# Tuning a nanobody against a DUF6762 family protein

The target is a DUF6762 family protein from Clostridiaceae.

Target sequence: MMEETTVILMERNKETGYLEKEINSYTLQENGNLVDGIYLVKENDTEIIHLKLTTDRDVEDSEFDAIYDNYNGEEFGEMITSIEEVDDTYNPTWEVVFPFIENRDIFQNKLQEVLNKHKEILDESEKITAEA

Starting nanobody, numbered sequentially along the chain: QVQLQESGGGLVQAGGSLRLSCAASGRSISGLNMGWFRQAPGKEREFVAAVKPSGLIMYYADSVKGRFTISRDNAKNTVFLQMNSLKPEDTAVYYCAGREGRTLSNTEEAYDYWGKGTQVTVSS

Predicted complex (target, then binder):
Amino acid sequence: MMEETTVILMERNKETGYLEKEINSYTLQENGNLVDGIYLVKENDTEIIHLKLTTDRDVEDSEFDAIYDNYNGEEFGEMITSIEEVDDTYNPTWEVVFPFIENRDIFQNKLQEVLNKHKEILDESEKITAEA
Amino acid sequence: QVQLQESGGGLVQAGGSLRLSCAASGRSISGLNMGWFRQAPGKEREFVAAVKPSGLIMYYADSVKGRFTISRDNAKNTVFLQMNSLKPEDTAVYYCAGREGRTLSNTEEAYDYWGKGTQVTVSS
């Protein structure tokens, strides 16, 4: 049976950088082990999600750059607003940004969709990296 | 080197609760993924739960979700397992484990450090 992941969404205080206010918790049915972090930032009247996504294994130094190079983040399409590589991480890590959705069930489904797309893109990157 | 020592096991009636603790010594666990495994008599050791260093991302086996909560207090170098709504099938030796790797894992071979275990017995 699949394991489930519980993620606690915190609001990051823009002035201090600390995660200070618990917003909600969510349960991810699959691929939750790929989440490296998540937080919410308030900007004016909007609430923006920052989601860090990583690998499902510790990556060898020799594969590290190739996994980034072969990762096609454009495949997220309109699911996200932006994606960036996260510098100075132990494993390849990407930060994706998208709007928060207040409805708990809708947002939980959005998180699961983003995770599943990440897994798809990551698996292809690892496949290409292994064939090189 | 980290040494892990579990406590809090014992005998409890079905429907009851227990709280397990895992005290770490030798080094800080603040950078480690931490987890709990259990082994019932005659069975292979199985994954129960894991938590990332932040304490905000937790991974649970289907058999315990909604009933067990893993947590950590990095300042006290301690990991906890709150076990509620206990069932006779939860009877096992429970092991605390630590992982140097940075991803969550449900695979016992991925864990580097192990406690000696604490017995939990749930009577009907």
């Amino acid at each position: 049976m699949m394991e489930e992941t519980t993620v606690i969404l915190m609001e990051r205080n823009k002035e201090t950088g600390y995660l200070e206010k618990e917003i909600n918790s969510y349960t991810l049915q699959e691929n939750g082990n790929l989440v490296d972090g998540i937080y919410l930032v308030k900007e004016n009247d909007t609430e923006i999600i920052h989601l860090k996504l990583t690998t499902d294994r510790d990556v060898e130094d020799s594969e590290f750059d190739a996994i980034y190079d072969n990762y096609n983040g454009e495949e997220f399409g309109e699911m996200i607003t932006s994606i960036e590589e996260v510098d100075d991480t132990y494993n390849p890590t990407w930060e994706v940004v998208f709007p928060f959705i207040e409805n708990r069930d809708i947002f939980q489904n959005k998180l699961q969709e983003v995770l599943n797309k990440h897994k798809e893109i990551l698996d292809e990157s690892e496949k290409i990296t292994a064939e090189a | 080197q980290v040494q892990l020592q579990e406590s809090g096991g014992g005998l409890v009636q079905a429907g009851g609760s227990l709280r397990l603790s895992c005290a770490a010594s030798g080094r800080s666990i603040s950078g480690l993924n931490m987890g709990w495994f259990r082994q019932a008599p005659g069975k292979e050791r199985e994954f129960v739960a894991a938590v990332k260093p932040s304490g905000l991302i937790m991974y649970y086996a289907d058999s315990v979700k909604g009933r067990f909560t893993i947590s950590r207090d990095n300042a006290k170098n301690t990991v906890f397992l709150q076990m509620n709504s206990l069932k006779p099938e939860d009877t096992a030796v429970y092991y605390c484990a630590g992982r140097e790797g940075r991803t969550l894992s449900n695979t016992e071979e991925a864990y580097d450090y192990w406690g000696k275990g604490t017995q939990v017995t749930v009577s009907s």

Every structure and binding effect described here is computed, not measured.

## The CDR2 strand and a CDR3 salt bridge

What does Y59P do to the binder's CDR2, where the tyrosine lies against target strand residues E3, E4 and T5?

Result: Predicted binding is far weaker, and the nanobody cannot be placed reliably on the target. Binder neighbours M58 and Y60 normally pair backbone to backbone with that strand, so proline probably distorts the pairing.

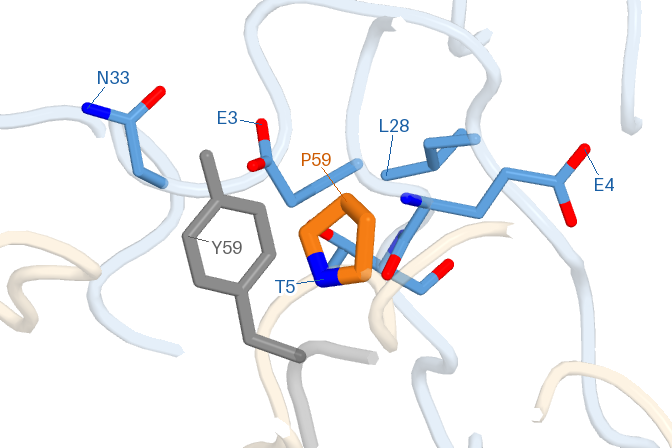
Y59P laid onto the earlier design's pose near target E3, E4 and T5, with the old side chain gray, the new one orange and target residues blue. Each close-up shows one of several predicted models, with close polar atoms joined by dashes; only those that persist from model to model count as bonds in the text.

How does the binder respond to R99Q, which replaces a CDR3 arginine salt-bridged to target D58?

Result: The replacement is predicted to be neutral, so the starting design remains the incumbent, the best so far. Glutamine makes no lasting target contact, which suggests that this salt bridge is dispensable.

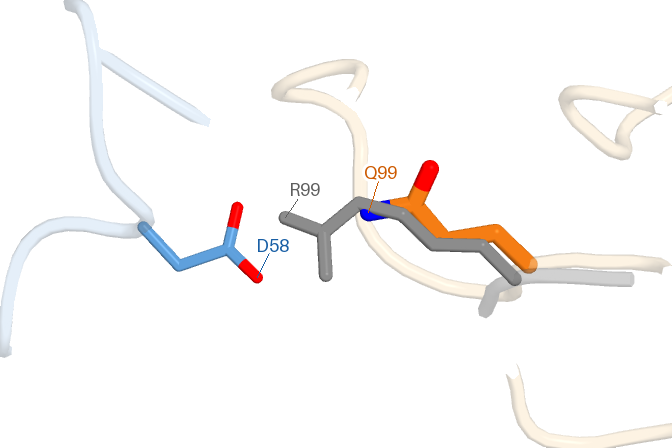
R99Q beside target D58.

## CDR positions outside direct contact

What happens with S54D, at a CDR2 serine that has no steady contact with the target?

Result: The design is predicted to bind more tightly and becomes the incumbent. Aspartate finds no steady partner either, so the contacts do not explain the gain.

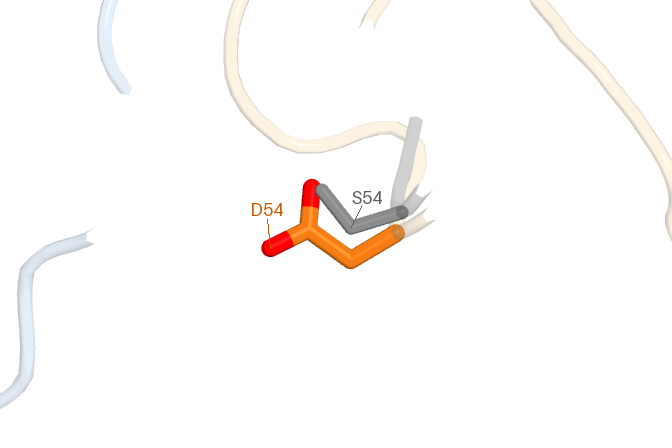
S54D, with no target residue close enough to draw.

And what of N33D, at a binder CDR1 asparagine that also lacks a regular target partner?

Result: The modelled interface improves, and N33D is carried forward with S54D. The aspartate does not engage the target, but binder T103 gains a hydrogen bond to the backbone of target T55. The replacement may act indirectly, by shifting CDR3.

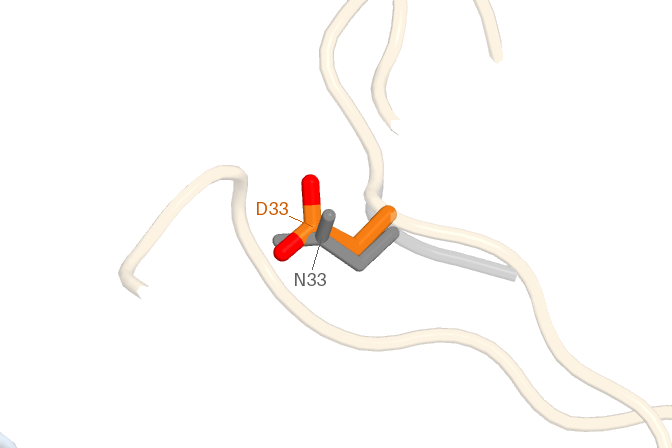
Binder N33D, with no target residue near enough to show.

## CDR3 against the target's loops

What comes of R102F, where the CDR3 arginine rests against target D58 and Y90 and forms a salt bridge with D58?

Result: This design is predicted to bind more weakly than the incumbent. Phenylalanine keeps the Y90 contact but loses D58. A ring can lie against tyrosine, but it likely cannot make up for the missing charge pair.

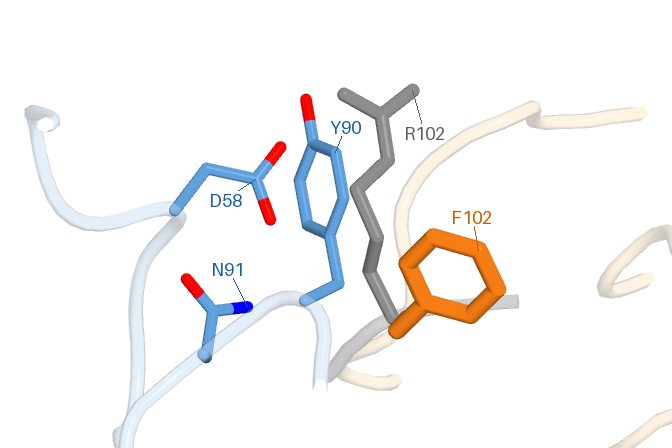
R102F with target D58, Y90 and N91.

How does M58N+T103L fare? Binder M58, in CDR2, pairs with the backbone of target T6 and touches T6 and I8. Binder T103, in CDR3, hydrogen-bonds to the backbone of target T55 and touches T55 and D56.

Result: The modelled interface deteriorates sharply. N58 retains only the backbone pairing, L103 trades threonine's contacts for target R57, and binder Y59 loses a hydrogen bond to target E3. Lost nonpolar packing and lost hydrogen bonds may both matter, but the replacements cannot be judged separately.

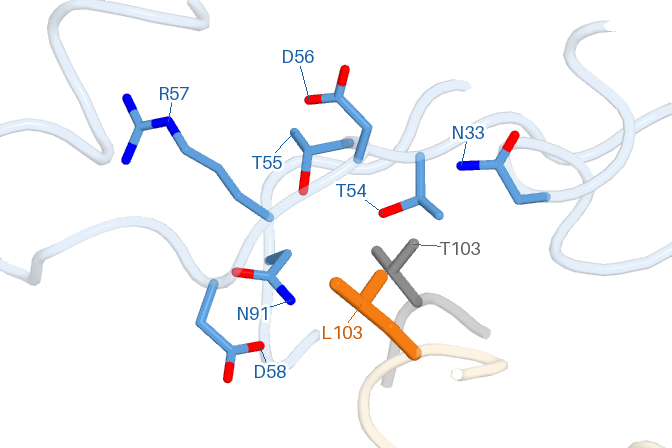
T103L among target T55, D56 and R57.

What does T103P do alone, in place of the threonine that meets target T55 and D56?

Result: It is predicted to weaken binding. Proline sits against target T54 and T55 but cannot donate a hydrogen bond to the T55 backbone, a plausible source of the loss.

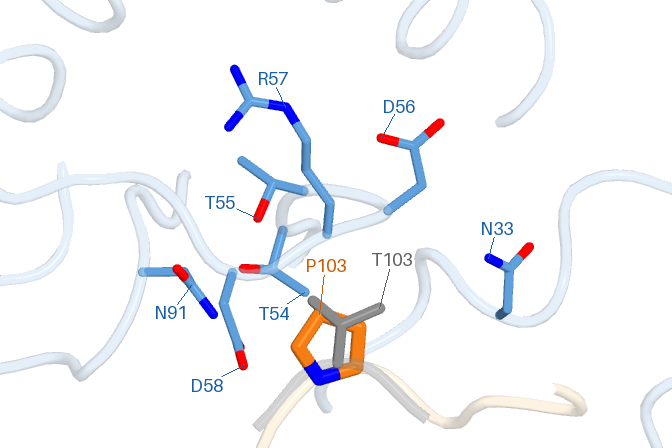
T103P near target T54, T55 and D56.

What if T103K puts a long, charged side chain at that same contact with target T55 and D56?

Result: Predicted binding is weaker than the incumbent's. Lysine hydrogen-bonds to the backbone of target D56 and touches D56 and R57. Like leucine and proline, it gives up the T55 bond, suggesting that threonine's short reach and hydroxyl suit this loop.

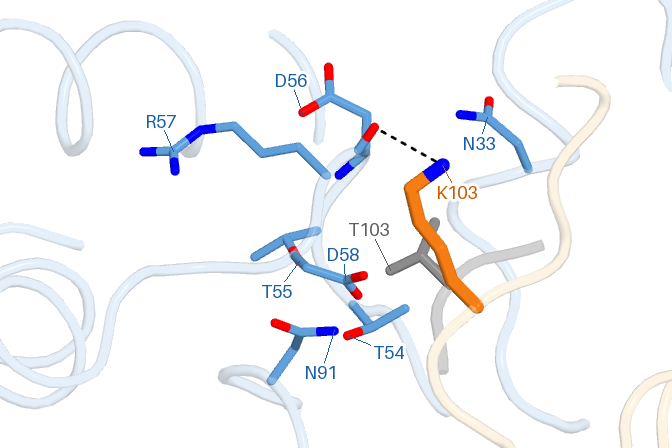
T103K near target T55, D56 and R57.

What follows from M58L+T103P, changing the methionine against target T6 and I8 along with the threonine against T55 and D56?

Result: The pair is predicted to be deleterious. L58 keeps its T6 contacts but loses I8, P103 again touches T54 and T55 without the hydrogen bond, and binder framework residue F47 parts from target E3. T103P alone gives a similar outcome, so leucine's share is unclear.

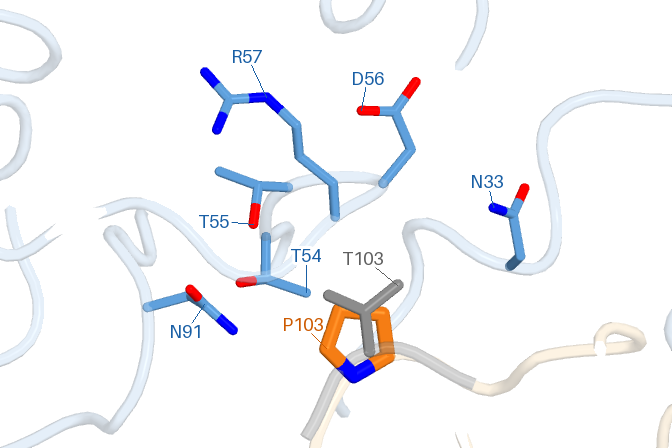
T103P in the paired design, with target T54, T55 and D56.

## CDR2 beside target I8

What is the effect of L56P, where the binder's leucine pairs with the backbone of target I8 and nestles against I8 and M10?

Result: The design is predicted to bind far more weakly, and no trustworthy bound arrangement emerges. Proline lacks an amide hydrogen and restricts the backbone, so it probably disrupts strand pairing while also removing leucine's hydrophobic contact.

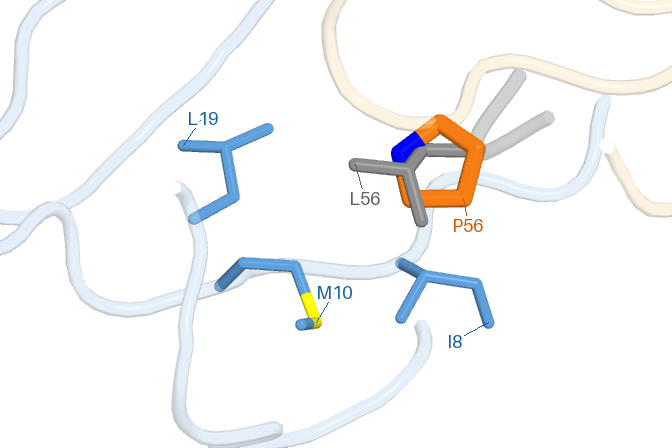
L56P with target I8, M10 and L19.

## CDR3 near target Y90

How does R99S+G101L play out, given that binder R99 forms a salt bridge with target D58 and binder G101 only grazes target Y90?

Result: The modelled interface deteriorates. S99 loses the bridge and L101 still only brushes Y90, although binder D62 gains contact with target M2. Since R99Q loses the same bridge without penalty, leucine is the likelier cause, though this design does not isolate it.

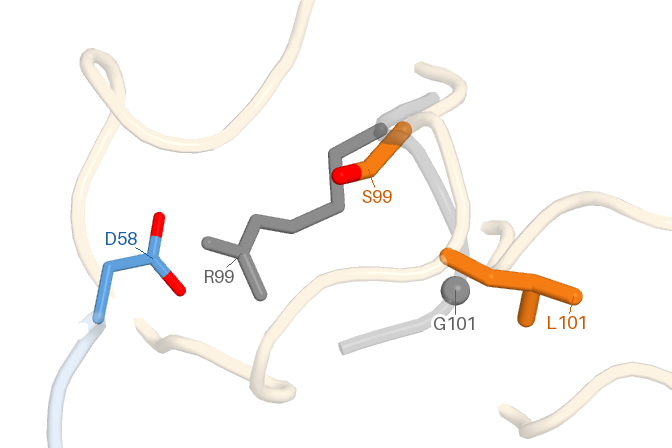
R99S+G101L with target D58.

What about G101K alone, at the glycine on the fringe of target Y90?

Result: The replacement is predicted to weaken binding. Lysine hardly reaches Y90. Elsewhere, binder Y59 exchanges its contacts with target E3 for a hydrogen bond to the backbone of target V35, and binder K65 loses its salt bridge to target E4. A large side chain here may nudge the whole binder out of position.

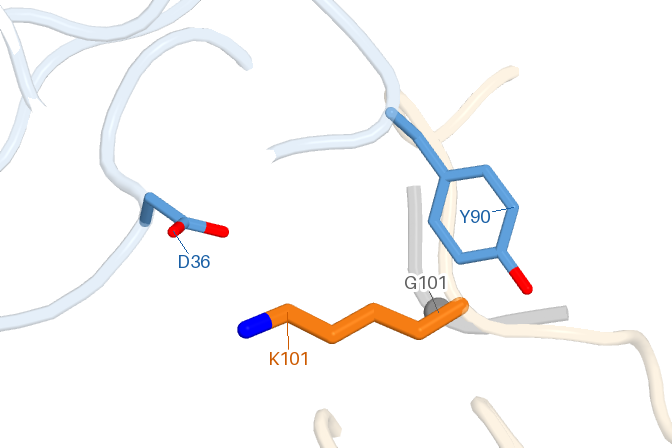
G101K with target D36 and Y90.

## CDR2 side chains across the target's strands

Does K52R change anything, where the binder's lysine leans on target D36 and forms a salt bridge with it?

Result: Predicted binding is essentially unchanged, and the incumbent keeps its lysine. Arginine preserves the bridge, so either positive side chain seems to serve. Binder Y59 loses its hydrogen bond to target E3, apparently at little cost.

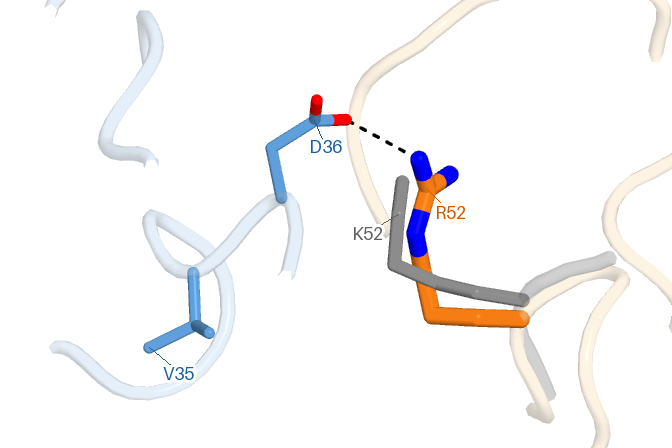
K52R beside target V35 and D36.

Where does I57M+Y59F lead? Binder I57 fits against target V7, V35 and G37, while binder Y59 hydrogen-bonds to target E3 and touches target E3, E4, T5 and N33.

Result: Predicted binding is much weaker. M57 loses G37, F59 loses the hydrogen bond and target N33, and binder F47 leaves E3. The K52R design tolerates losing that bond, so altered packing may matter more, but neither replacement can be singled out.

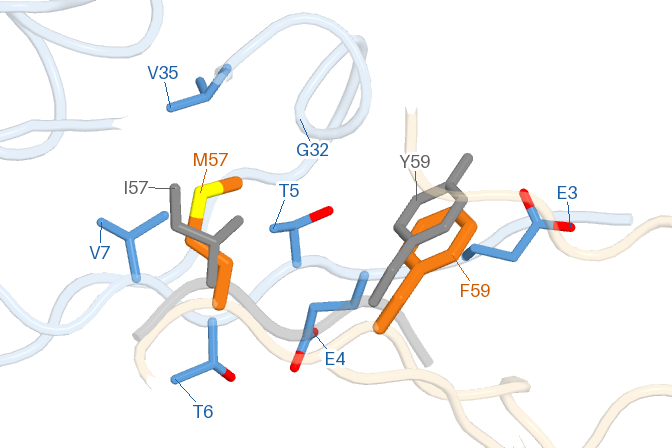
I57M+Y59F with target E3, E4, T5, V7 and V35.

What does Y59T+G101S bring, replacing the tyrosine against target E3, E4, T5 and N33 and the glycine that skims target Y90?

Result: The pair is predicted to strengthen binding, and both replacements are kept. T59 touches E3 and hydrogen-bonds to target T5, while S101 remains at the margin of Y90. Binder D62 gains contact with target M2, and binder T103 loses target D56. Threonine favors strands and offers a hydroxyl close to the backbone, which may suit position 59, but the credit belongs to the pair.

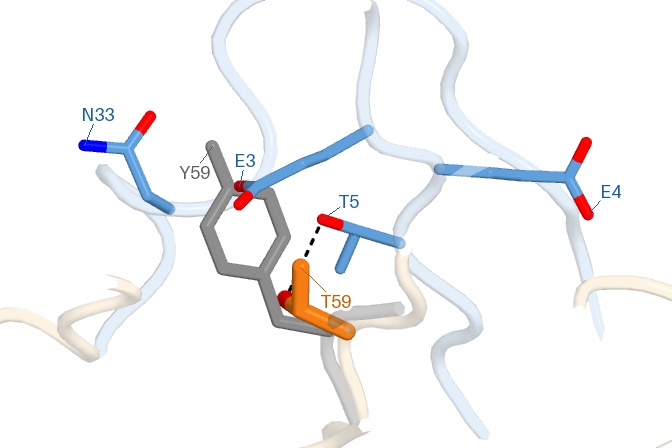
Y59T with target E3, E4, T5 and N33.

## What this target wants from a binder

The best design overall is N33D+S54D+Y59T+G101S, which is predicted to bind far more tightly than the starting nanobody, with a confidently modelled interface.

Final sequence: QVQLQESGGGLVQAGGSLRLSCAASGRSISGLDMGWFRQAPGKEREFVAAVKPDGLIMTYADSVKGRFTISRDNAKNTVFLQMNSLKPEDTAVYYCAGRESRTLSNTEEAYDYWGKGTQVTVSS

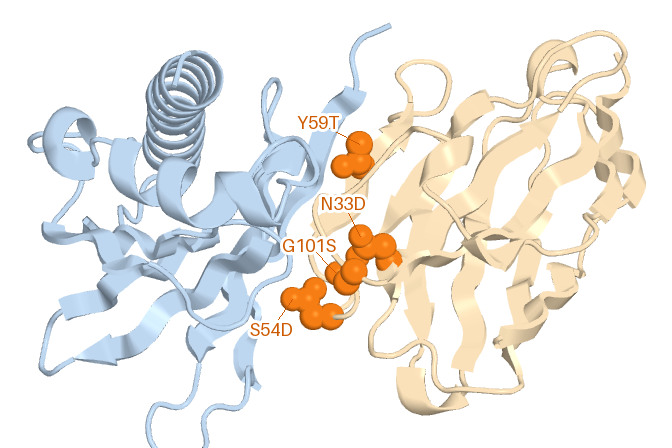
The final complex, with the target pale blue, the binder pale orange and side chains that differ from the start as orange spheres.

Above all, the predictions favor a binder that pairs with the target's N-terminal strand. The backbones of binder L56, M58, Y60 and D62 hydrogen-bond to those of target I8, T6, E4 and M2, respectively. Hydrophobic side chains support this pairing: L56 against target I8 and M10, I57 against V7, V35 and G37, and M58 against T6 and I8. Binder position 59 need not be aromatic, since threonine does well there when accompanied by S101.

Around the strand, the favored design meets acidic target residues with positive charges: binder K52 (or arginine) with D36, K65 with E4, and R102 with D58. The R99 bridge appears optional. Threonine is preferred at binder position 103, where it bonds to the backbone of target T55. Aspartate is favored at binder positions 33 and 54, for reasons direct contacts do not reveal.

The predictions argue most clearly against proline at binder positions 56 and 59. They also disfavor phenylalanine at 102, the tested alternatives to T103, and lysine or possibly other large side chains at 101. Replacements of I57 and M58 appear only in pairs that fare worse, so keeping both residues is the cautious choice.